# Mutating a minibinder against a Hymenobacter BLUF domain protein

The target was a BLUF domain-containing protein from Hymenobacter. Its binding site was mostly helical, mixing hydrophobic side chains with polar and charged ones.

Target sequence: MRLFHLIYQSQALTAFTQPELVELLRKSWTYNLDHHVTGMLLHAPNGQFLQVLEGEEAAVHQLYHNRIAHDPRHEHLIVLSEGTSATQAFPDWCMSFRASPGLPAQPGYYAPTALYLRVSNLTRATPELKRLLLDFAMGYDDSALCESMIGSKR

Starting 92-residue minibinder: MDELDMMLVLYLLKQLRQFIRRSKLSNEEMIEVLKRELREALRRGPEVHKEMVRKMIKVVEESKTKEEVDRGLERLRRELMKELEEYRRRHS

A model of the two together, with the target as the first chain:
């Protein structure tokens, strides 16, 4: 079986509320489990998304081109990487988003250390993938000027 | 620690400080949550990060307020940023 990956970034058209993010997580997790797709979805407070998808090539392409790309809630989709992969970096699919700390636990919801632990323990991921995830996570600052940190340093 | 390790620990510090600033928890609740989260990070995280995580735990254990924790974590962040800058200078 040839493992395939696709990594994309996109921009939400309007701000997602926390209930909308939880529902997105639930629907995405259910769909990806049913279709044997693993990976990670990151959401930044400025509305940017970053997602890694792993699985069978046909399943990943169908998910991206037939479902994700036609979702009207985001735009400016950019494929950052795609192709065959030697190893699976993500044993399951999960979501991480920047929400108010202290929210009740939900499937895929992360405590303040969760993304750190998830990325640090991706022992099968390349350093390039870990850096990409970390750069996205570091590129915004909820306490100051998120927009100035994301994209403006290019 | 290599560059990626330092960046990961800096990310952890950033997330903890954001948690402190945005949380509606009381000082006592905040400190207990942070102790629990950091002890889990110590247990599950890479060995090479553990010295810094222990320093973070000590900051939380020595603090009584969110402001004290935030100041202590900022001190650790500045120290690590200095180390990262030195690392990048030596390897540029």
């Amino acid at each position: 079986m040839r493992l395939f990956h696709l990594i994309y970034q996109s921009q939400a058209l309007t701000a997602f509320t926390q209930p909308e993010l939880v529902e997105l997580l639930r629907k995405s997790w259910t769909y990806n489990l049913d279709h044997h797709v693993t990976g990670m979805l990151l959401h930044a407070p400025n509305g940017q998304f970053l997602q890694v998808l792993e699985g069978e090539e046909a399943a990943v392409h169908q998910l991206y081109h037939n479902r994700i790309a036609h979702d009207p809630r985001h735009e400016h989709l950019i494929v950052l990487s795609e192709g065959t992969s030697a190893t699976q970096a993500f044993p399951d699919w999960c979501m991480s988003f920047r929400a108010s700390p202290g929210l009740p636990a939900q499937p895929g919801y992360y405590a303040p250390t969760a993304l750190y632990l998830r990325v640090s323990n991706l022992t099968r991921a390349t350093p390039e993938l870990k850096r990409l995830l970390l750069d996205f996570a570091m590129g915004y600052d909820d306490s100051a000027l998120c927009e100035s940190m994301i994209g403006s340093k290019r | 620690m290599d560059e990626l390790d330092m960046m990961l620990v800096l990310y952890l510090l950033k997330q903890l400080r954001q948690f402190i600033r945005r949380s509606k928890l009381s000082n006592e609740e905040m400190i207990e949550v942070l102790k629990r989260e950091l002890r889990e990070a110590l247990r599950r995280g890479p060995e090479v990060h553990k010295e810094m995580v222990r320093k973070m735990i000590k900051v939380v254990e020595e603090s009584k307020t969110k402001e004290e924790v935030d100041r202590g974590l900022e001190r650790l962040r500045r120290e690590l940023m200095k180390e990262l800058e030195e690392y990048r200078r030596r390897h540029s």

All structures and changes in binding described here were predicted, not measured. Each binder mutant was made from, and compared with, the incumbent, the best design up to that point.

## Arg44 to Gln and Arg77 to Phe

What these mutations did to predicted binding was strengthen it, and both were kept. In helix 2, Gln44 preserved arginine's contact with target Leu117 and its backbone hydrogen bond to target Asn121. Position 77, in helix 4, had no steady partner before or after, so the contacts did not explain the gain.

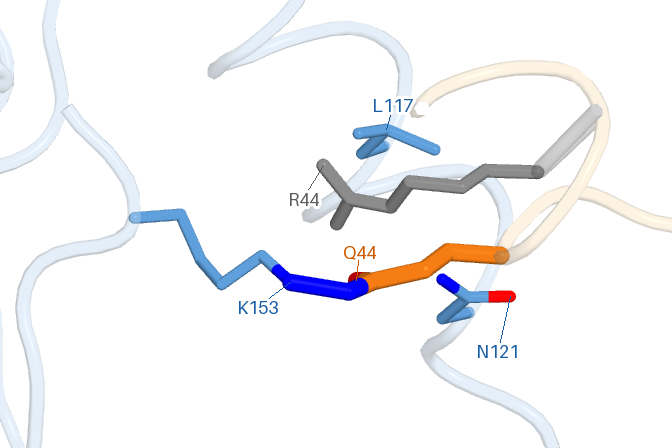
Arg44 to Gln near target Leu117 and Asn121, with the old side chain gray, the new one orange and target residues blue. Throughout, dashed lines are the polar contacts of just the one model drawn; the text goes by what most predictions agree on, which may be fewer bonds.

## Leu4 to Gln, Gln44 to Met and His49 to Gln

With these mutations built in, the target was predicted to find the binder a far looser partner, so the incumbent stayed. In helix 1, Gln4 kept target Pro127 but lost target Lys130. Met44 and helix 3's Gln49 retained their predecessors' contacts, yet the binder shifted. No single mutation could be blamed.

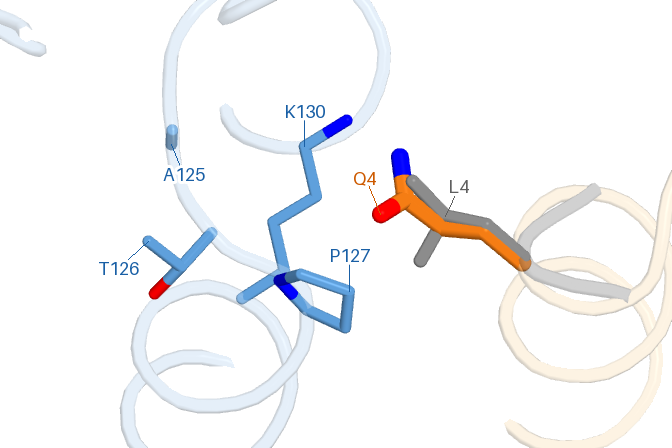
Leu4 to Gln near target Pro127 and Lys130, with the old binder laid onto the new pose.

## Tyr11 to Arg, Arg22 to Glu and Glu37 to Ala

The computed verdict on this mutant was strongly detrimental, and it was dropped. Tyr11, in helix 1, had lain against target Leu115, Tyr116, Leu134, Ala137 and Met138. Arginine lost the first two, and its charge probably suited this hydrophobic patch poorly. Glu22 only grazed target Ala99, while Ala37 gave up target Ala111.

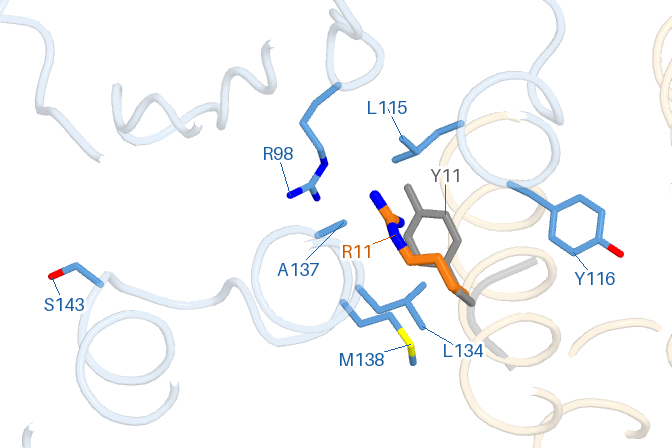
Tyr11 to Arg among target Leu115, Tyr116, Leu134, Ala137 and Met138.

## Leu4 to Thr, Tyr11 to Leu and Arg22 to Glu

Together these helix 1 mutations strengthened predicted binding, giving a new incumbent. Thr4 lost target Pro127 but hydrogen-bonded to target Arg131. Leu11 touched less than tyrosine had, but stayed against the nonpolar target residues Leu115, Leu134 and Met138. Where Arg22 had only brushed the surface, Glu22 formed a salt bridge with target Arg98. That pairing plausibly helped, although Glu22 had also been in the previous, losing mutant.

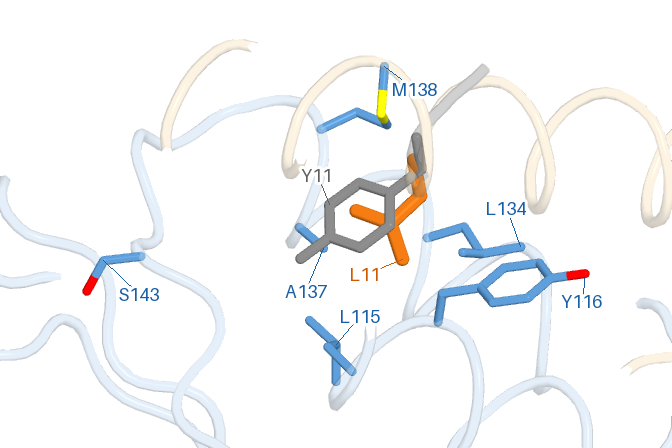
Tyr11 to Leu beside target Leu115, Leu134 and Met138.

## Phe19 to Gln

Given this helix 1 mutation, the binder became a tighter predicted partner and the new incumbent. Phe19 had rested on target Pro112, whereas glutamine made no lasting contact. Binder Leu12, Leu16 and Glu37 also lost contacts, but Gln15 settled against target Pro112 and Thr113, and Lys14 hydrogen-bonded to the backbone of target Met138. The benefit may have been indirect, with removal of the ring letting neighbors sit better.

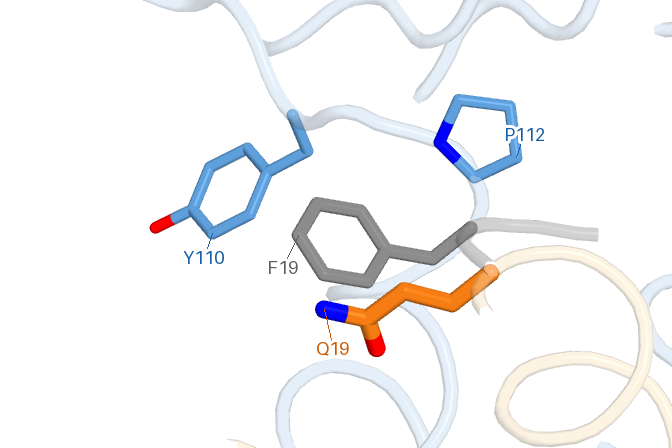
Phe19 to Gln near target Tyr110 and Pro112.

## Glu3 to Asp, Leu8 to Ala and Glu37 to Met

The prediction for this mutant was beneficial, and all three mutations were carried forward. In helix 1, the shorter Asp3 added a salt bridge to its contact with target Arg131. Ala8 still met target Tyr116 and Leu134 but no longer reached target Val119 or Ser120. In helix 2, Met37 leaned on target Thr113, where glutamate had by then lost steady contact. Their contributions could not be separated.

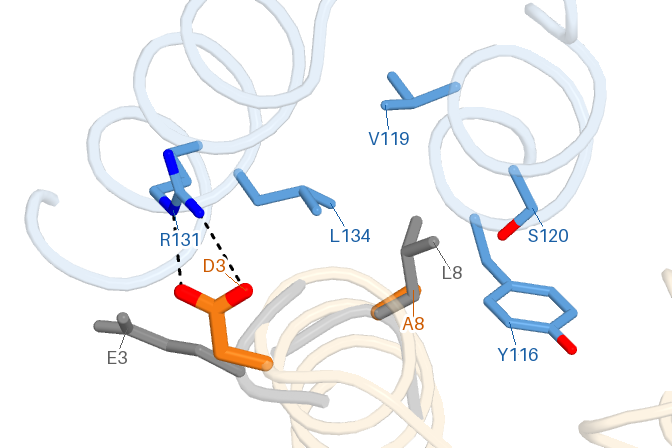
Leu8 to Ala and Glu3 to Asp with target Tyr116, Arg131 and Leu134.

## Met7 to Gln, Gln44 to Val and His49 to Tyr

The modelled effect of these mutations was to weaken binding greatly, and the incumbent stood. Met7, in helix 1, had spanned target Arg131, Leu134 and Asp135, Gln44 had met target Leu117 and Asn121, and His49 had hydrogen-bonded to target Tyr116. The mutant could not be placed reliably, leaving its contacts unknown.

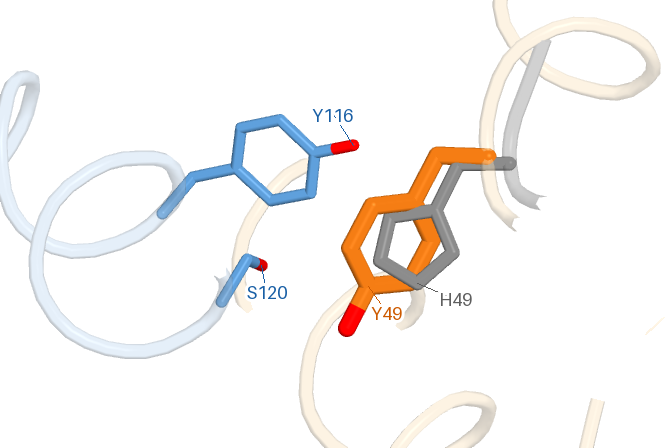
His49 to Tyr near target Tyr116 and Ser120, with the mutant laid onto the incumbent's pose.

## Leu11 to Lys

With this lone mutation, the target was expected to find a far looser partner, so leucine stayed. Leu11 had nestled against target Leu115, Ala137 and Met138, and no dependable arrangement emerged with lysine. The likely cause was the cost of burying a charge among nonpolar groups, consistent with the earlier Arg11 mutant.

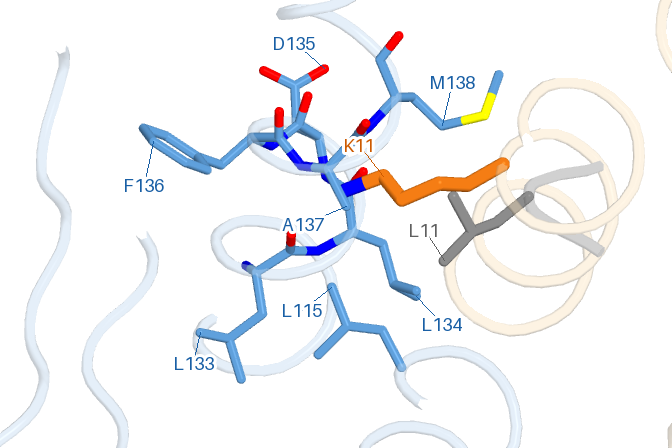
Leu11 to Lys near target Leu115, Ala137 and Met138, overlaid on the incumbent's pose.

## Ala8 to Gly and Leu12 to Lys

This pair was computed to be strongly detrimental and was discarded. Both original helix 1 residues had touched target Tyr116, and the mutant's placement was uncertain. Glycine may have loosened the helix, or lysine may have spoiled a hydrophobic contact.

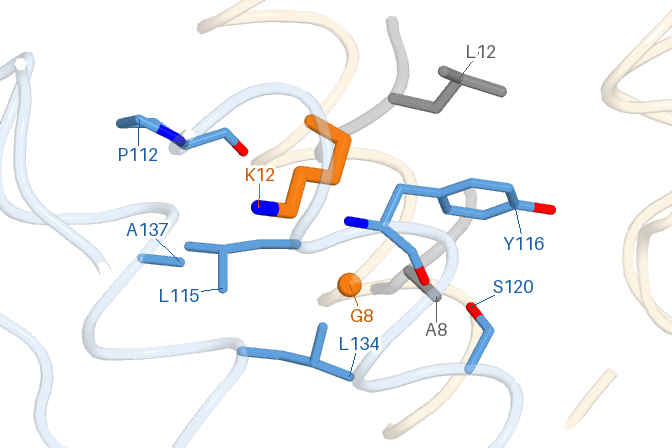
Ala8 to Gly and Leu12 to Lys near target Tyr116 and Leu134, overlaid on the incumbent's pose.

## Ala8 to Val, Gln19 to Leu and Pro46 to Gly

What this combination did to predicted binding was weaken it sharply, and it was not kept. No trustworthy complex emerged. Branched valine may have fitted poorly where alanine met target Tyr116 and Leu134, and glycine may have slackened the loop where Pro46 met target Ser120. Gln19 had only skimmed target Thr113.

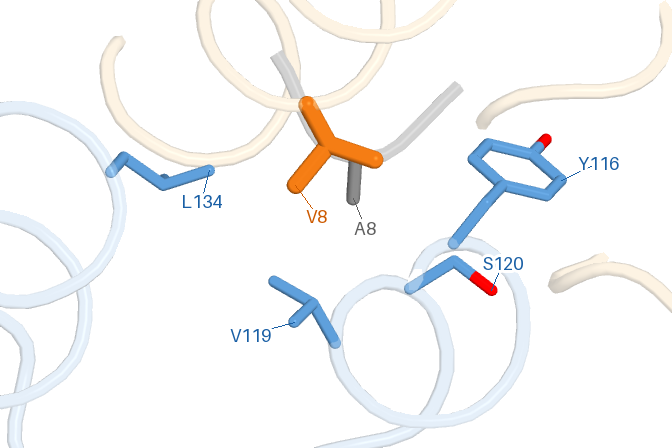
Ala8 to Val among target Tyr116, Val119, Ser120 and Leu134.

## Lys14 to Tyr and His49 to Phe

Carrying these mutations, the binder was modelled as a much looser partner, and the incumbent held. Its position was unresolved, but tyrosine could not reproduce Lys14's salt bridge from helix 1 to target Asp142, and phenylalanine's ring could not hydrogen-bond to target Tyr116. Either loss might have mattered.

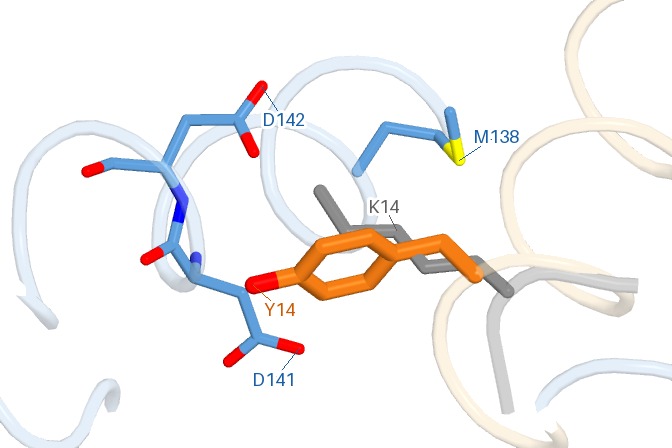
Lys14 to Tyr near target Met138, Asp141 and Asp142, overlaid on the incumbent's pose.

## Met7 to Ile, Lys14 to Glu and Met37 to Gln

The predicted verdict was strongly detrimental, and none of the three was retained. Ile7 kept target Leu134 but lost target Arg131 and Asp135. Glu14 lost lysine's contacts with target Met138 and Asp142, plausibly through repulsion from the aspartate. Gln37 still touched target Thr113.

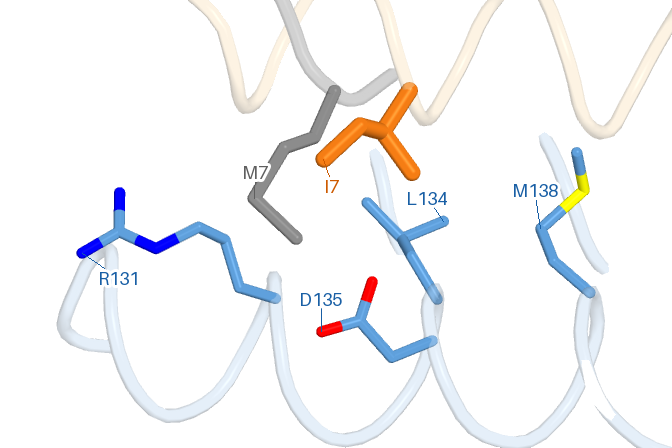
Met7 to Ile beside target Arg131, Leu134 and Asp135.

## Leu11 to Ala, Lys14 to Arg and Glu22 to Asn

These mutations greatly weakened computed binding, leaving the incumbent in place. The binder shifted, and the small Ala11 reached only target Met138. Arg14 hydrogen-bonded to that residue's backbone, but the salt bridges to target Asp142 and Arg98 both disappeared. Thinner packing and lost charge pairs may each have contributed.

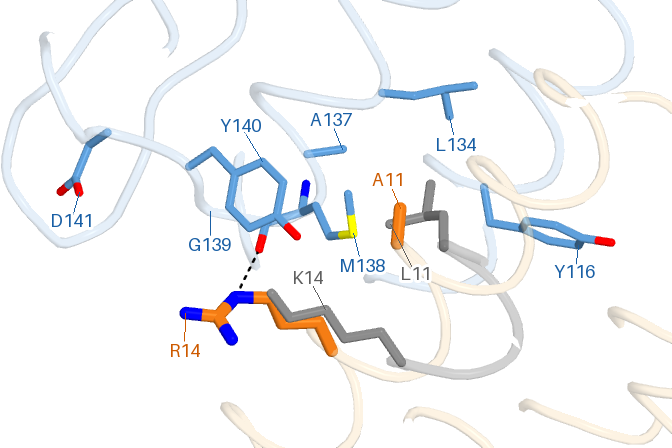
Lys14 to Arg and Leu11 to Ala near target Leu134, Ala137, Met138 and Asp141.

## Val53 to Trp

With tryptophan engineered into helix 3, the binder was a far looser predicted partner, so valine stayed. Trp53 pressed against target Tyr116, which valine had scarcely reached, but binder Gln44 lost both target Leu117 and Asn121. The bulky ring seemingly gained its contact at the expense of helix 2.

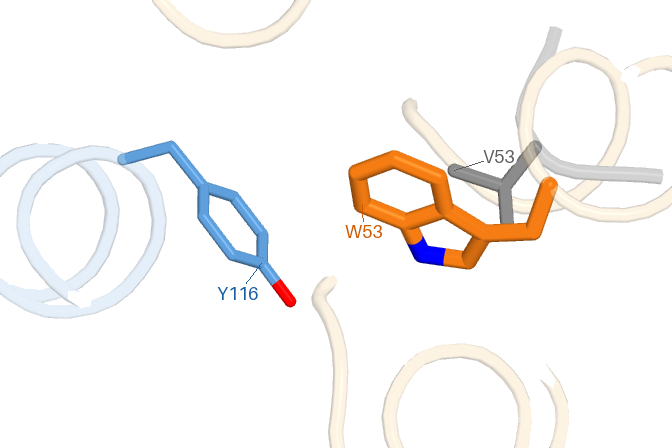
Val53 to Trp beside target Tyr116.

## Ala8 to Gln and Glu40 to Trp

The computed verdict was strongly detrimental, and the incumbent remained. Ala8 had sat against target Tyr116 and Leu134, and helix 2's Glu40 against target Leu117. Either larger replacement might have crowded the interface, but the modelled complex was too uncertain to tell.

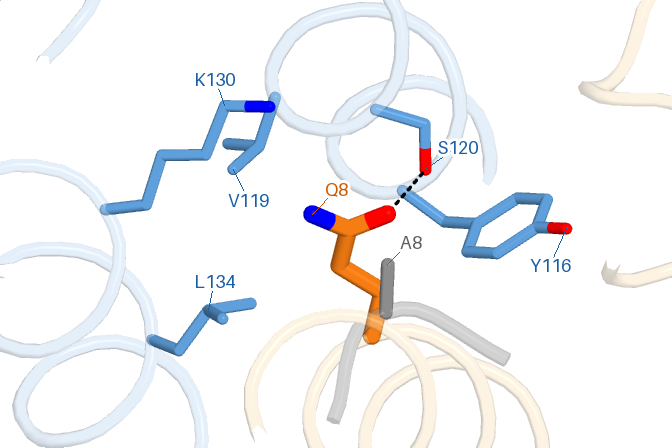
Ala8 to Gln among target Tyr116, Val119, Ser120 and Leu134.

## The resulting design

The best design overall emerged from Glu3 to Asp, Leu8 to Ala and Glu37 to Met, and inherited Thr4, Leu11, Gln19, Glu22, Gln44 and Phe77. It was predicted to bind far better than the start, with a confidently modelled interface.

Final sequence: MDDTDMMAVLLLLKQLRQQIRESKLSNEEMIEVLKRMLREALRQGPEVHKEMVRKMIKVVEESKTKEEVDRGLERLFRELMKELEEYRRRHS

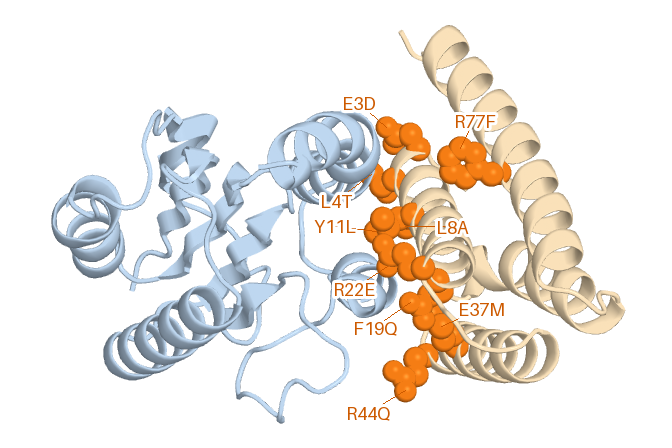
The final complex, with the target pale blue, the binder pale orange and side chains that differ from the start as orange spheres.

## What the target wanted

The predictions favored a nonpolar face on binder helix 1, with Met7, Ala8, Leu11 and Leu12 covering target Leu115, Tyr116, Leu134 and Met138. Complementary charges flanked it: binder Asp3, Lys14 and Glu22 paired with target Arg131, Asp142 and Arg98, respectively. Binder Met37, Gln44 and His49 added contacts with target Thr113, Leu117 and Tyr116, and glutamine was preferred to phenylalanine at binder position 19.

The clearest things to avoid in the binder, each tested alone, were lysine at position 11 and tryptophan at 53. Combined mutations argued more tentatively for keeping a small, helix-friendly alanine at 8, a long nonpolar methionine at 7, a salt-bridging lysine at 14 and a hydrogen-bonding histidine at 49.